# Side-chain changes in a minibinder against a DUF7793 protein

The starting design is a helical minibinder of 88 residues that sits against a DUF7793 domain-containing protein from Flavobacteriaceae, mainly through its second and third helices. All structures and binding outcomes here are computed, and none is measured.

Target sequence: MNGIGHTKHAKFWIKNEILHCTYNEIKLLDLATAQSIVRDRLQFQQEVSYPVFCDIRNVMSWEKAARDYLAKNGSVLAKAVAIYDDRHIAEVMSKFYLNKNKPLVPSKLFNNYYEAIEFLNQFL

Starting binder: GKKLRRELKKLVKEVIKEEFGEQYVDDEELIEIILGVLEVLVKEEKKENGDDEDDDIEKLLEMAKEILEEMSNFMWIIKKMYFASKNN

In silico complex, binder last:
Amino acid sequence: MNGIGHTKHAKFWIKNEILHCTYNEIKLLDLATAQSIVRDRLQFQQEVSYPVFCDIRNVMSWEKAARDYLAKNGSVLAKAVAIYDDRHIAEVMSKFYLNKNKPLVPSKLFNNYYEAIEFLNQFL
Amino acid sequence: GKKLRRELKKLVKEVIKEEFGEQYVDDEELIEIILGVLEVLVKEEKKENGDDEDDDIEKLLEMAKEILEEMSNFMWIIKKMYFASKNN
């Protein structure tokens, strides 16, 4: 699958066996939007699992219900998740890790695209 | 100092209660992560403003509250990482 999937809230494409997801410009991401993005990602994936690159730079803020939903449901059909944001808070947060255990779907925050892709390549 | 870290930890526990639930308020791993990020950001903000350390603890706590509000937009990522590590 090599086309770009444009949906109301995000763009999806596969490059080098990695699913790329870029959220559109959103001032406040609510629960309905989070559910829509996950549903659209799963439809785009057509039941195939991928490492997922998730670019959230265009989202200004997140409703708590949306945050809870994505924390619980955002890794379905994902071999691993790299979340990308270049804001300074994301840079600082990316240096703090909890992964002493080997979780089913490793998830990490990155402020550098190439480091995110390098991480995801481990799961091809 | 010691007094600042203690007060920042109280703020972090309130955020943990709101974002993760009351049962996680005393989770030391979760506290270490959120407090660690907060301390880095507070220290950087002090340096950019040219302030000496511990000029005014109430001013620093207000700064910390503003930083925690910004951090809340990323808290779900910590939540994903945290619960993934506990699911074994």
């Amino acid at each position: 699958m090599n086309g770009i999937g444009h949906t109301k809230h995000a763009k999806f494409w596969i490059k080098n066996e990695i699913l790329h997801c870029t959220y559109n410009e959103i001032k406040l991401l609510d629960l309905a939007t989070a559910q829509s993005i996950v549903r659209d990602r799963l439809q785009f994936q057509q039941e195939v699992s991928y490492p997922v690159f998730c670019d959230i730079r265009n989202v200004m803020s997140w409703e708590k219900a949306a945050r809870d939903y994505l924390a619980k449901n955002g890794s379905v059909l994902a071999k691993a998740v790299a979340i990308y944001d270049d804001r300074h808070i994301a840079e600082v947060m990316s240096k703090f890790y909890l992964n002493k255990n080997k979780p089913l779907v490793p998830s990490k925050l990155f402020n550098n695209y190439y480091e995110a892709i390098e991480f995801l390549n481990q799961f091809l | 100092g010691k007094k600042l870290r203690r007060e920042l930890k109280k703020l972090v526990k309130e955020v943990i209660k709101e974002e993760f639930g009351e049962q996680y308020v005393d989770d030391e791993e979760l506290i270490e992560i959120i407090l660690g990020v907060l301390e880095v950001l507070v220290k950087e903000e002090k340096k950019e403003n040219g302030d000496d350390e511990d000029d005014d603890i109430e001013k620093l706590l207000e700064m910390a509250k503003e930083i925690l509000e910004e951090m809340s937009n990323f808290m779900w990522i910590i939540k994903k990482m945290y619960f993934a590590s506990k699911n074994n």

On binder helix 3, F74 rests against target D85, I89 and M93, while W76 lies among target I56, W62, R67, L70 and I83. Helix 2 covers target V92, M93, F96 and L98, and helix 1 adds a salt bridge from E19 to target R67. Each candidate is built on and compared with the template, the best design so far. Changes always name binder residues.

## N88D

N88D leaves predicted binding about the same, and the template stays. Neither the amide nor the acid at the binder's terminus has a lasting contact with the target.

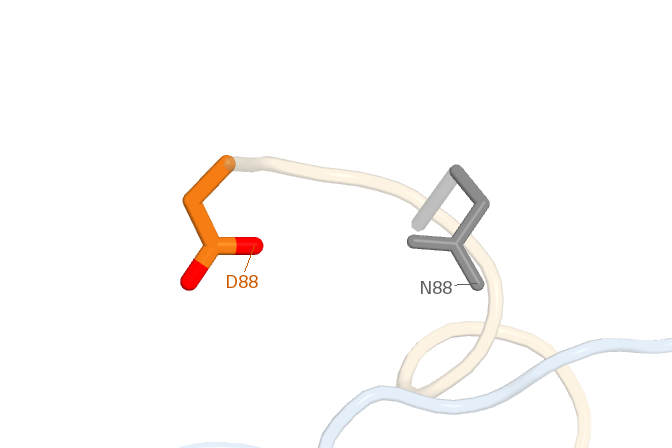
N88D, with the old side chain gray and the new one orange; target residues, otherwise blue, are too distant to be drawn. These views use one predicted model apiece and draw its polar contacts as dashes; the text follows the consensus of the predictions, so the two can differ.

## I77V

I77V ranks level with the template and is not kept. On helix 3, isoleucine touches target I83 and L109, whereas the shorter valine reaches only I83, so the L109 contact appears dispensable here.

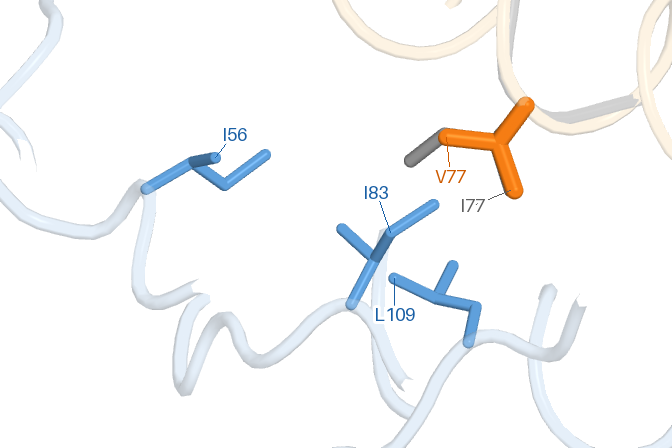
I77V with target I56, I83 and L109.

## N73G, I78L and A84I

Together, N73G, I78L and A84I make little difference to predicted binding, and the template stands. Glycine gives up packing against target S61 and W62 but hydrogen bonds to W62 through its backbone. Leucine keeps the contact with target M93, and I84 loses alanine's contact with target P103. These helix 3 changes may each be mild, or may offset one another.

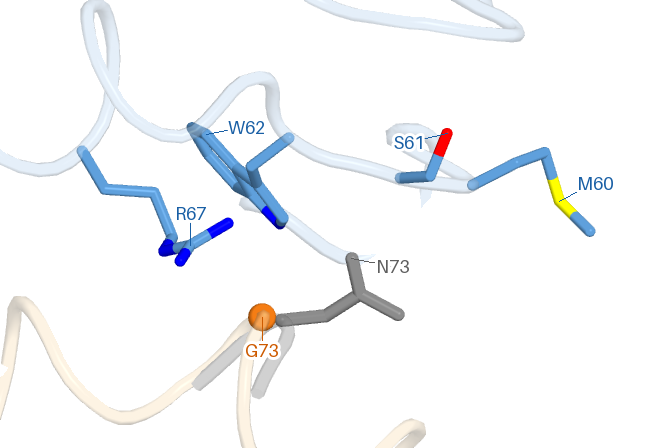
N73G with target M60, S61, W62 and R67.

## F74A

F74A is predicted to bind far worse and is dropped. The phenyl ring spans target D85, I89 and M93, while alanine touches only M93. Removing the ring probably leaves a gap in the middle of the interface.

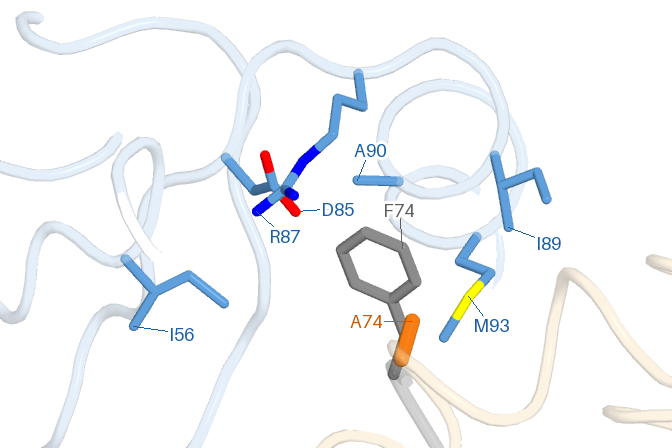
F74A with target I56, D85, R87, I89, A90 and M93.

## V37P

With V37P, predicted binding is stronger, and this candidate becomes the template. Proline lies against target M93 and F96, as valine does. Elsewhere, binder M71 gains a contact with target M93, and binder K80 loses one with target I83. Proline often bends a helix and may adjust how helix 2 sits, but its own contacts do not explain the gain.

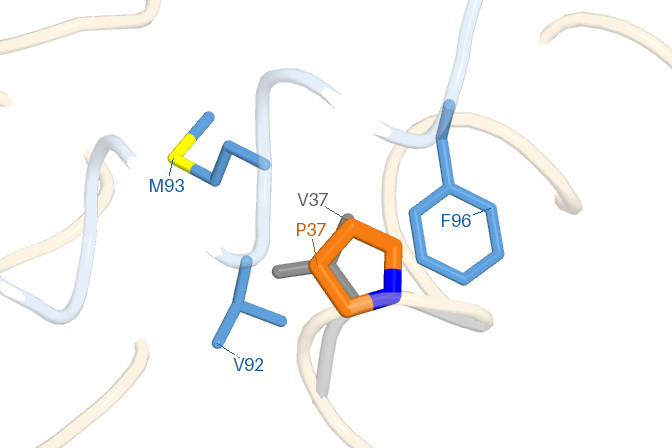
V37P with target V92, M93 and F96.

## E29W, P37M and E44Q

The helix 2 combination of E29W, P37M and E44Q ranks far worse and is set aside. In the template, E29 lies against target L98 and K100 and hydrogen bonds to the backbone of N99 and K100; tryptophan touches only target Y97. M37 retains the contacts with target M93 and F96, and Q44 the hydrogen bond to target H88. Binder M71, Y82 and A84 also lose packing. Release of the target loop around K100 is a plausible cause, though no change is isolated.

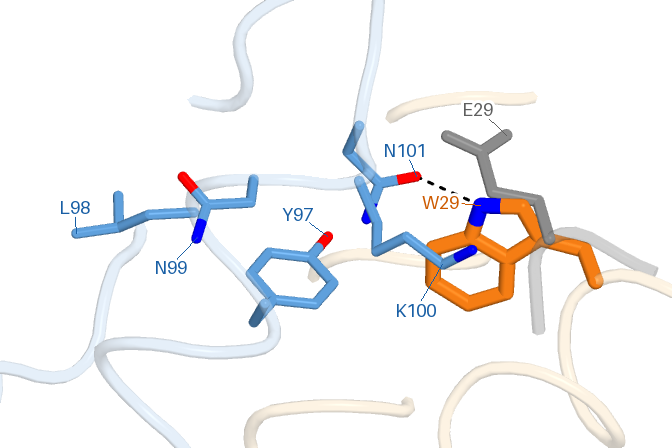
E29W with target Y97, L98, N99, K100 and N101.

## E29L

E29L alone is predicted to impair binding, so glutamate stays. The leucine side chain cannot form hydrogen bonds and finds no stable partner, while nearby binder I33 loses target F96 and L98. This suggests that E29 helps hold helix 2 against the loop.

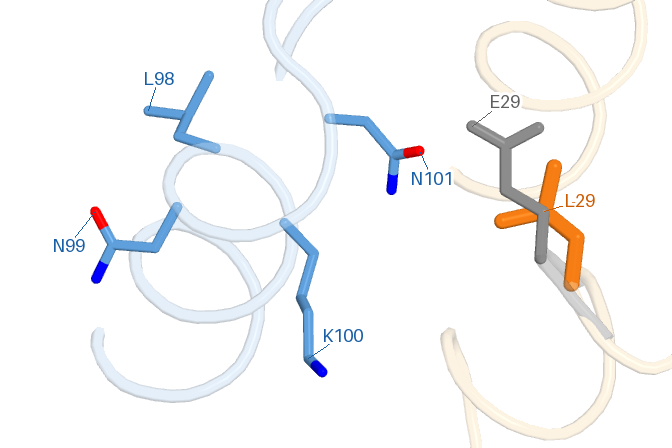
E29L with target L98, N99, K100 and N101.

## K79A

K79A is expected to help binding and joins V37P in the template. On helix 3, lysine forms a salt bridge with target D68 and rests on A71, but also sits near the positive charge of target K64. Alanine only grazes A71. Relief of that repulsion may outweigh the lost salt bridge, and new contacts from binder M81 to target S107 and binder S85 to target N101 may contribute.

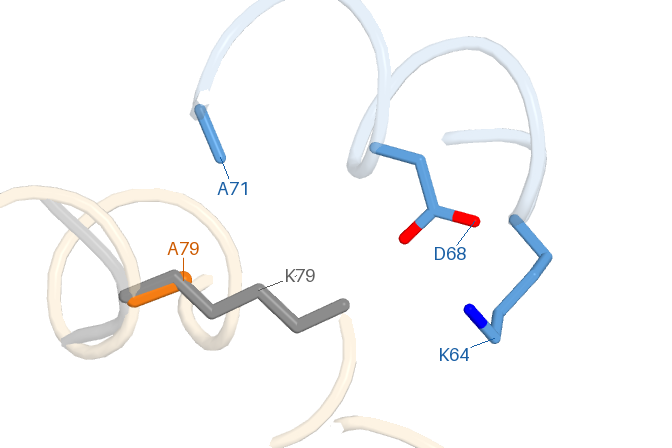
K79A with target K64, D68 and A71.

## E29Y, F74L and A84K

Predicted binding is weaker with E29Y, F74L and A84K, and none is kept. Tyrosine trades the salt bridge that E29 now makes with target K100 for loop packing and a hydrogen bond to the backbone of target L98. F74 contacts target I56, D85, I89, A90, M93 and L109, of which leucine retains only A90 and M93. K84, like alanine, merely skims the surface. The result fits the earlier losses at positions 29 and 74, but their shares cannot be separated.

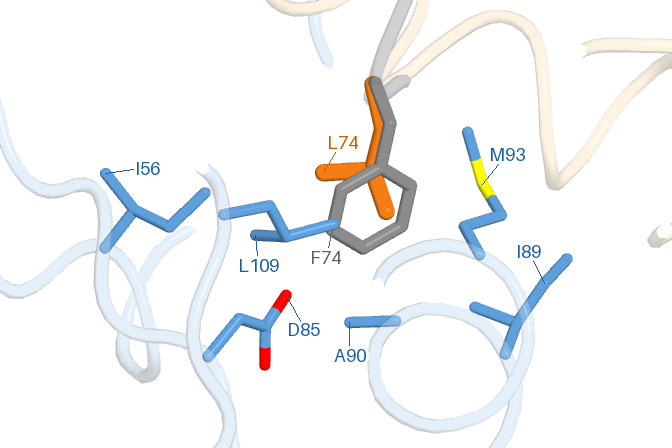
F74L with target I56, D85, I89, A90, M93 and L109.

## E29F

E29F ranks far worse than the template and is discarded. Phenylalanine rests on target L98 but forfeits the salt bridge with K100, and binder I33, K80 and Y82 each lose a contact. Nonpolar packing seems a poor substitute for an acid beside this loop.

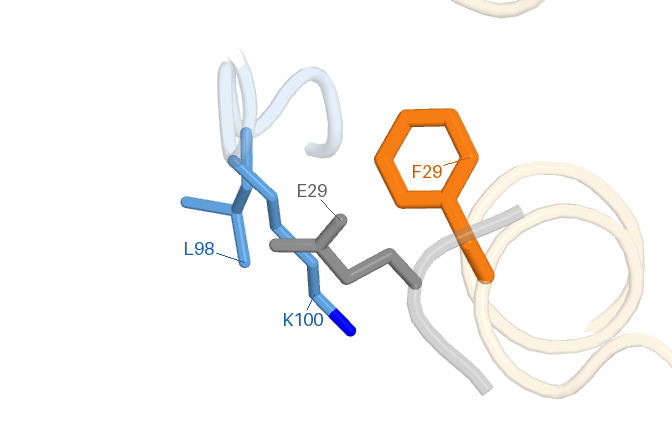
E29F with target L98 and K100.

## W76M, A79V and S85L

The candidate carrying W76M, A79V and S85L is predicted to bind much worse, leaving the template unchanged. Tryptophan fills the site formed by target I56, W62, R67, L70 and I83, whereas methionine just brushes R67. V79 has no lasting contact, and L85 exchanges a backbone hydrogen bond to target N101 for packing on V105. The binder also shifts on the target. Loss of the large indole ring is a likely contributor, though it is not tested alone.

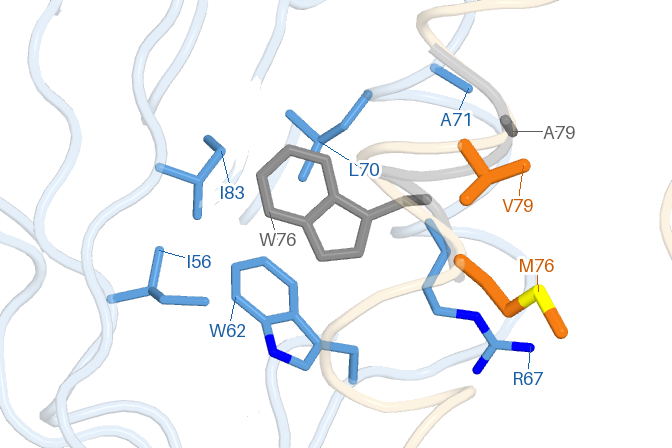
W76M and A79V with target I56, W62, R67, L70, A71 and I83.

## E18D, W76F and A84M

E18D, W76F and A84M together are expected to hurt binding and are not adopted. On helix 1, either acid at position 18 hardly reaches target K64, and M84 makes no persistent contact. F76 keeps only a light touch on target R67, suggesting that a smaller aromatic ring cannot fill the tryptophan site. The accompanying changes leave that uncertain.

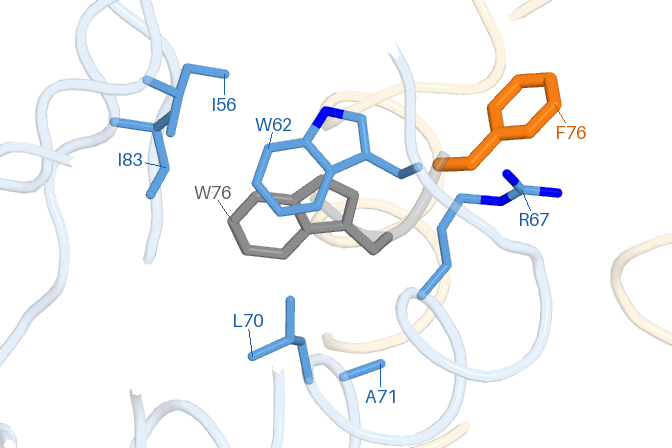
W76F with target I56, W62, R67, L70, A71 and I83.

## M81N

M81N ranks about the same, so the template keeps methionine. That helix 3 residue lies against target Y97, L98 and S107. Asparagine contacts target Y97, P103 and S107, with hydrogen bonds to Y97 and the S107 backbone. The polar bonds may roughly repay the lost nonpolar packing.

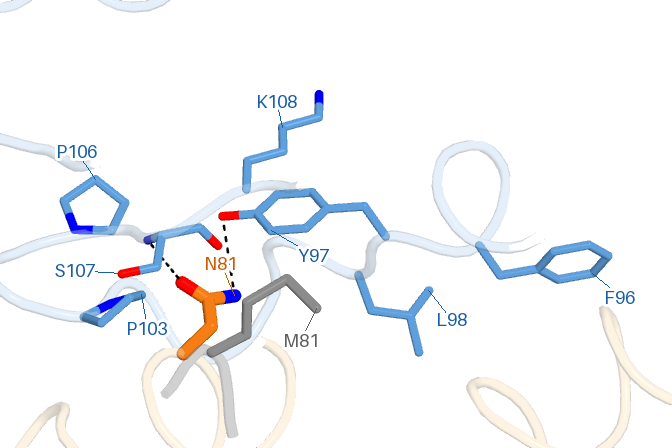
M81N with target Y97, L98, P103 and S107 and their neighbours.

## E19A, L41I and S72A

With E19A, L41I and S72A, predicted binding is far weaker, and the template holds. A19 loses the salt bridge to target R67, along with an unfavourable approach to target D68. I41 still meets target I89 and V92, and A72 preserves the backbone hydrogen bond to R67. The salt bridge is the most visible loss, but the other changes may also matter.

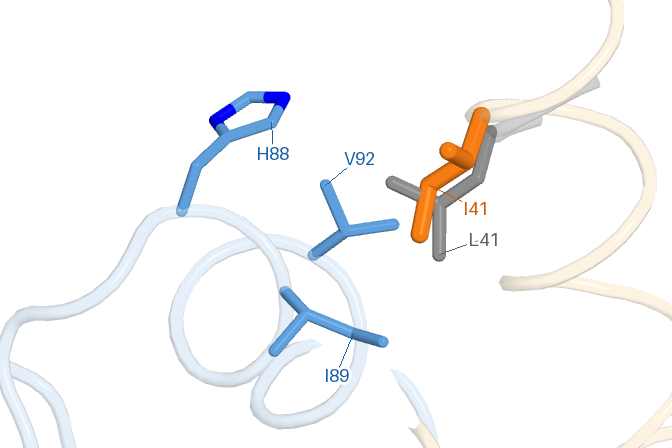
L41I with target H88, I89 and V92.

## K80M

K80M has no clear effect on predicted binding and is not retained. On helix 3, lysine touches target A71 and hydrogen bonds to S75. Methionine loses that bond but spreads across target A71, S75, V81 and S107, apparently an even exchange.

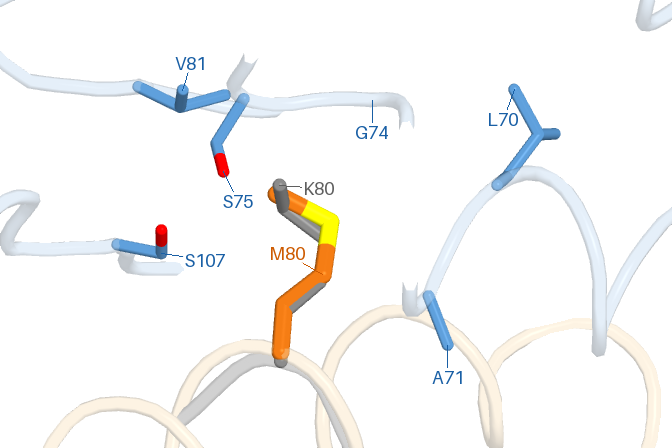
K80M with target L70, A71, G74, S75, V81 and S107.

## F74Y, K80M and M81N

Combining F74Y, K80M and M81N is predicted to improve binding, and all three enter the template. Tyrosine keeps the packing of phenylalanine and adds a hydrogen bond to target D85. M80 covers target A71, G74, S75 and S107, and N81 hydrogen bonds to the S107 backbone. Binder E18 and E29 also gain hydrogen bonds, to target K64 and N99 respectively. Because K80M and M81N are each neutral alone, the tyrosine hydroxyl is a plausible source of the gain, but the changes may work jointly.

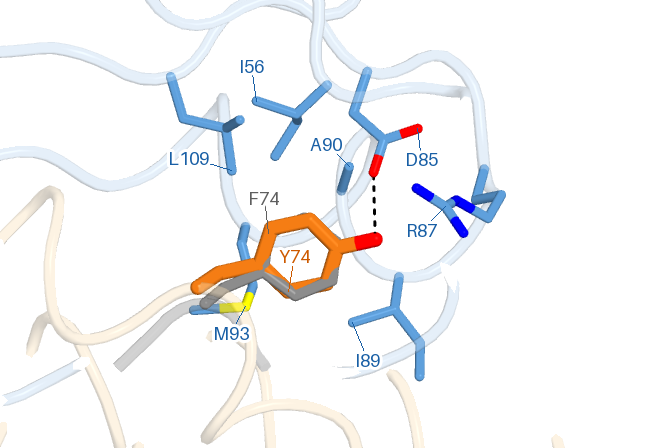
F74Y with target I56, D85, R87, I89, A90, M93 and L109.

## V37P, F74Y, K79A, K80M and M81N together

The best design in the series carries these five changes. It ranks far better than the start, and its interface is predicted with confidence.

Final binder: GKKLRRELKKLVKEVIKEEFGEQYVDDEELIEIILGPLEVLVKEEKKENGDDEDDDIEKLLEMAKEILEEMSNYMWIIAMNYFASKNN

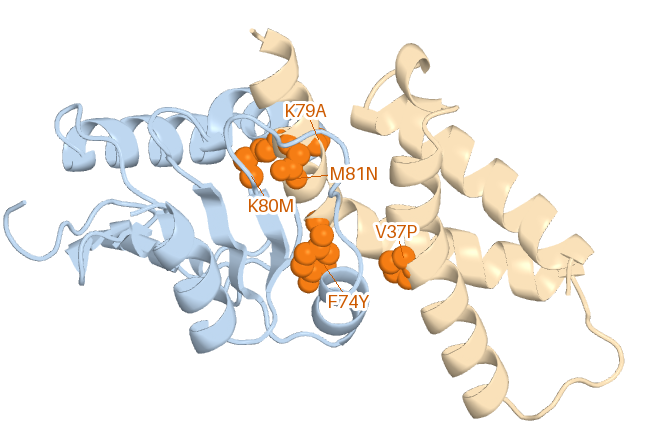
The final complex, with the target pale blue, the binder pale orange and side chains that differ from the start as orange spheres.

## What the predictions favor

The predictions favor two large aromatic residues on binder helix 3. Position 74 suits phenylalanine or tyrosine against target I89 and M93, with tyrosine also bonding to D85. Position 76 suits tryptophan beside target W62, L70 and I83. Every candidate that shrinks either residue ranks worse, although only F74A tests this alone.

Around this core, the predictions favor glutamate at binder position 29, facing the target loop at K100, and more tentatively at 19, facing target R67. Proline is preferred to valine at binder position 37, over target M93 and F96, and alanine to lysine at 79. Binder positions 80 and 81 accept either methionine or the polar residue tried, and 77 and 88 tolerate conservative changes. The features to avoid are smaller side chains at 74 and 76, nonpolar or aromatic replacements for E29, and probably a positive charge near target K64.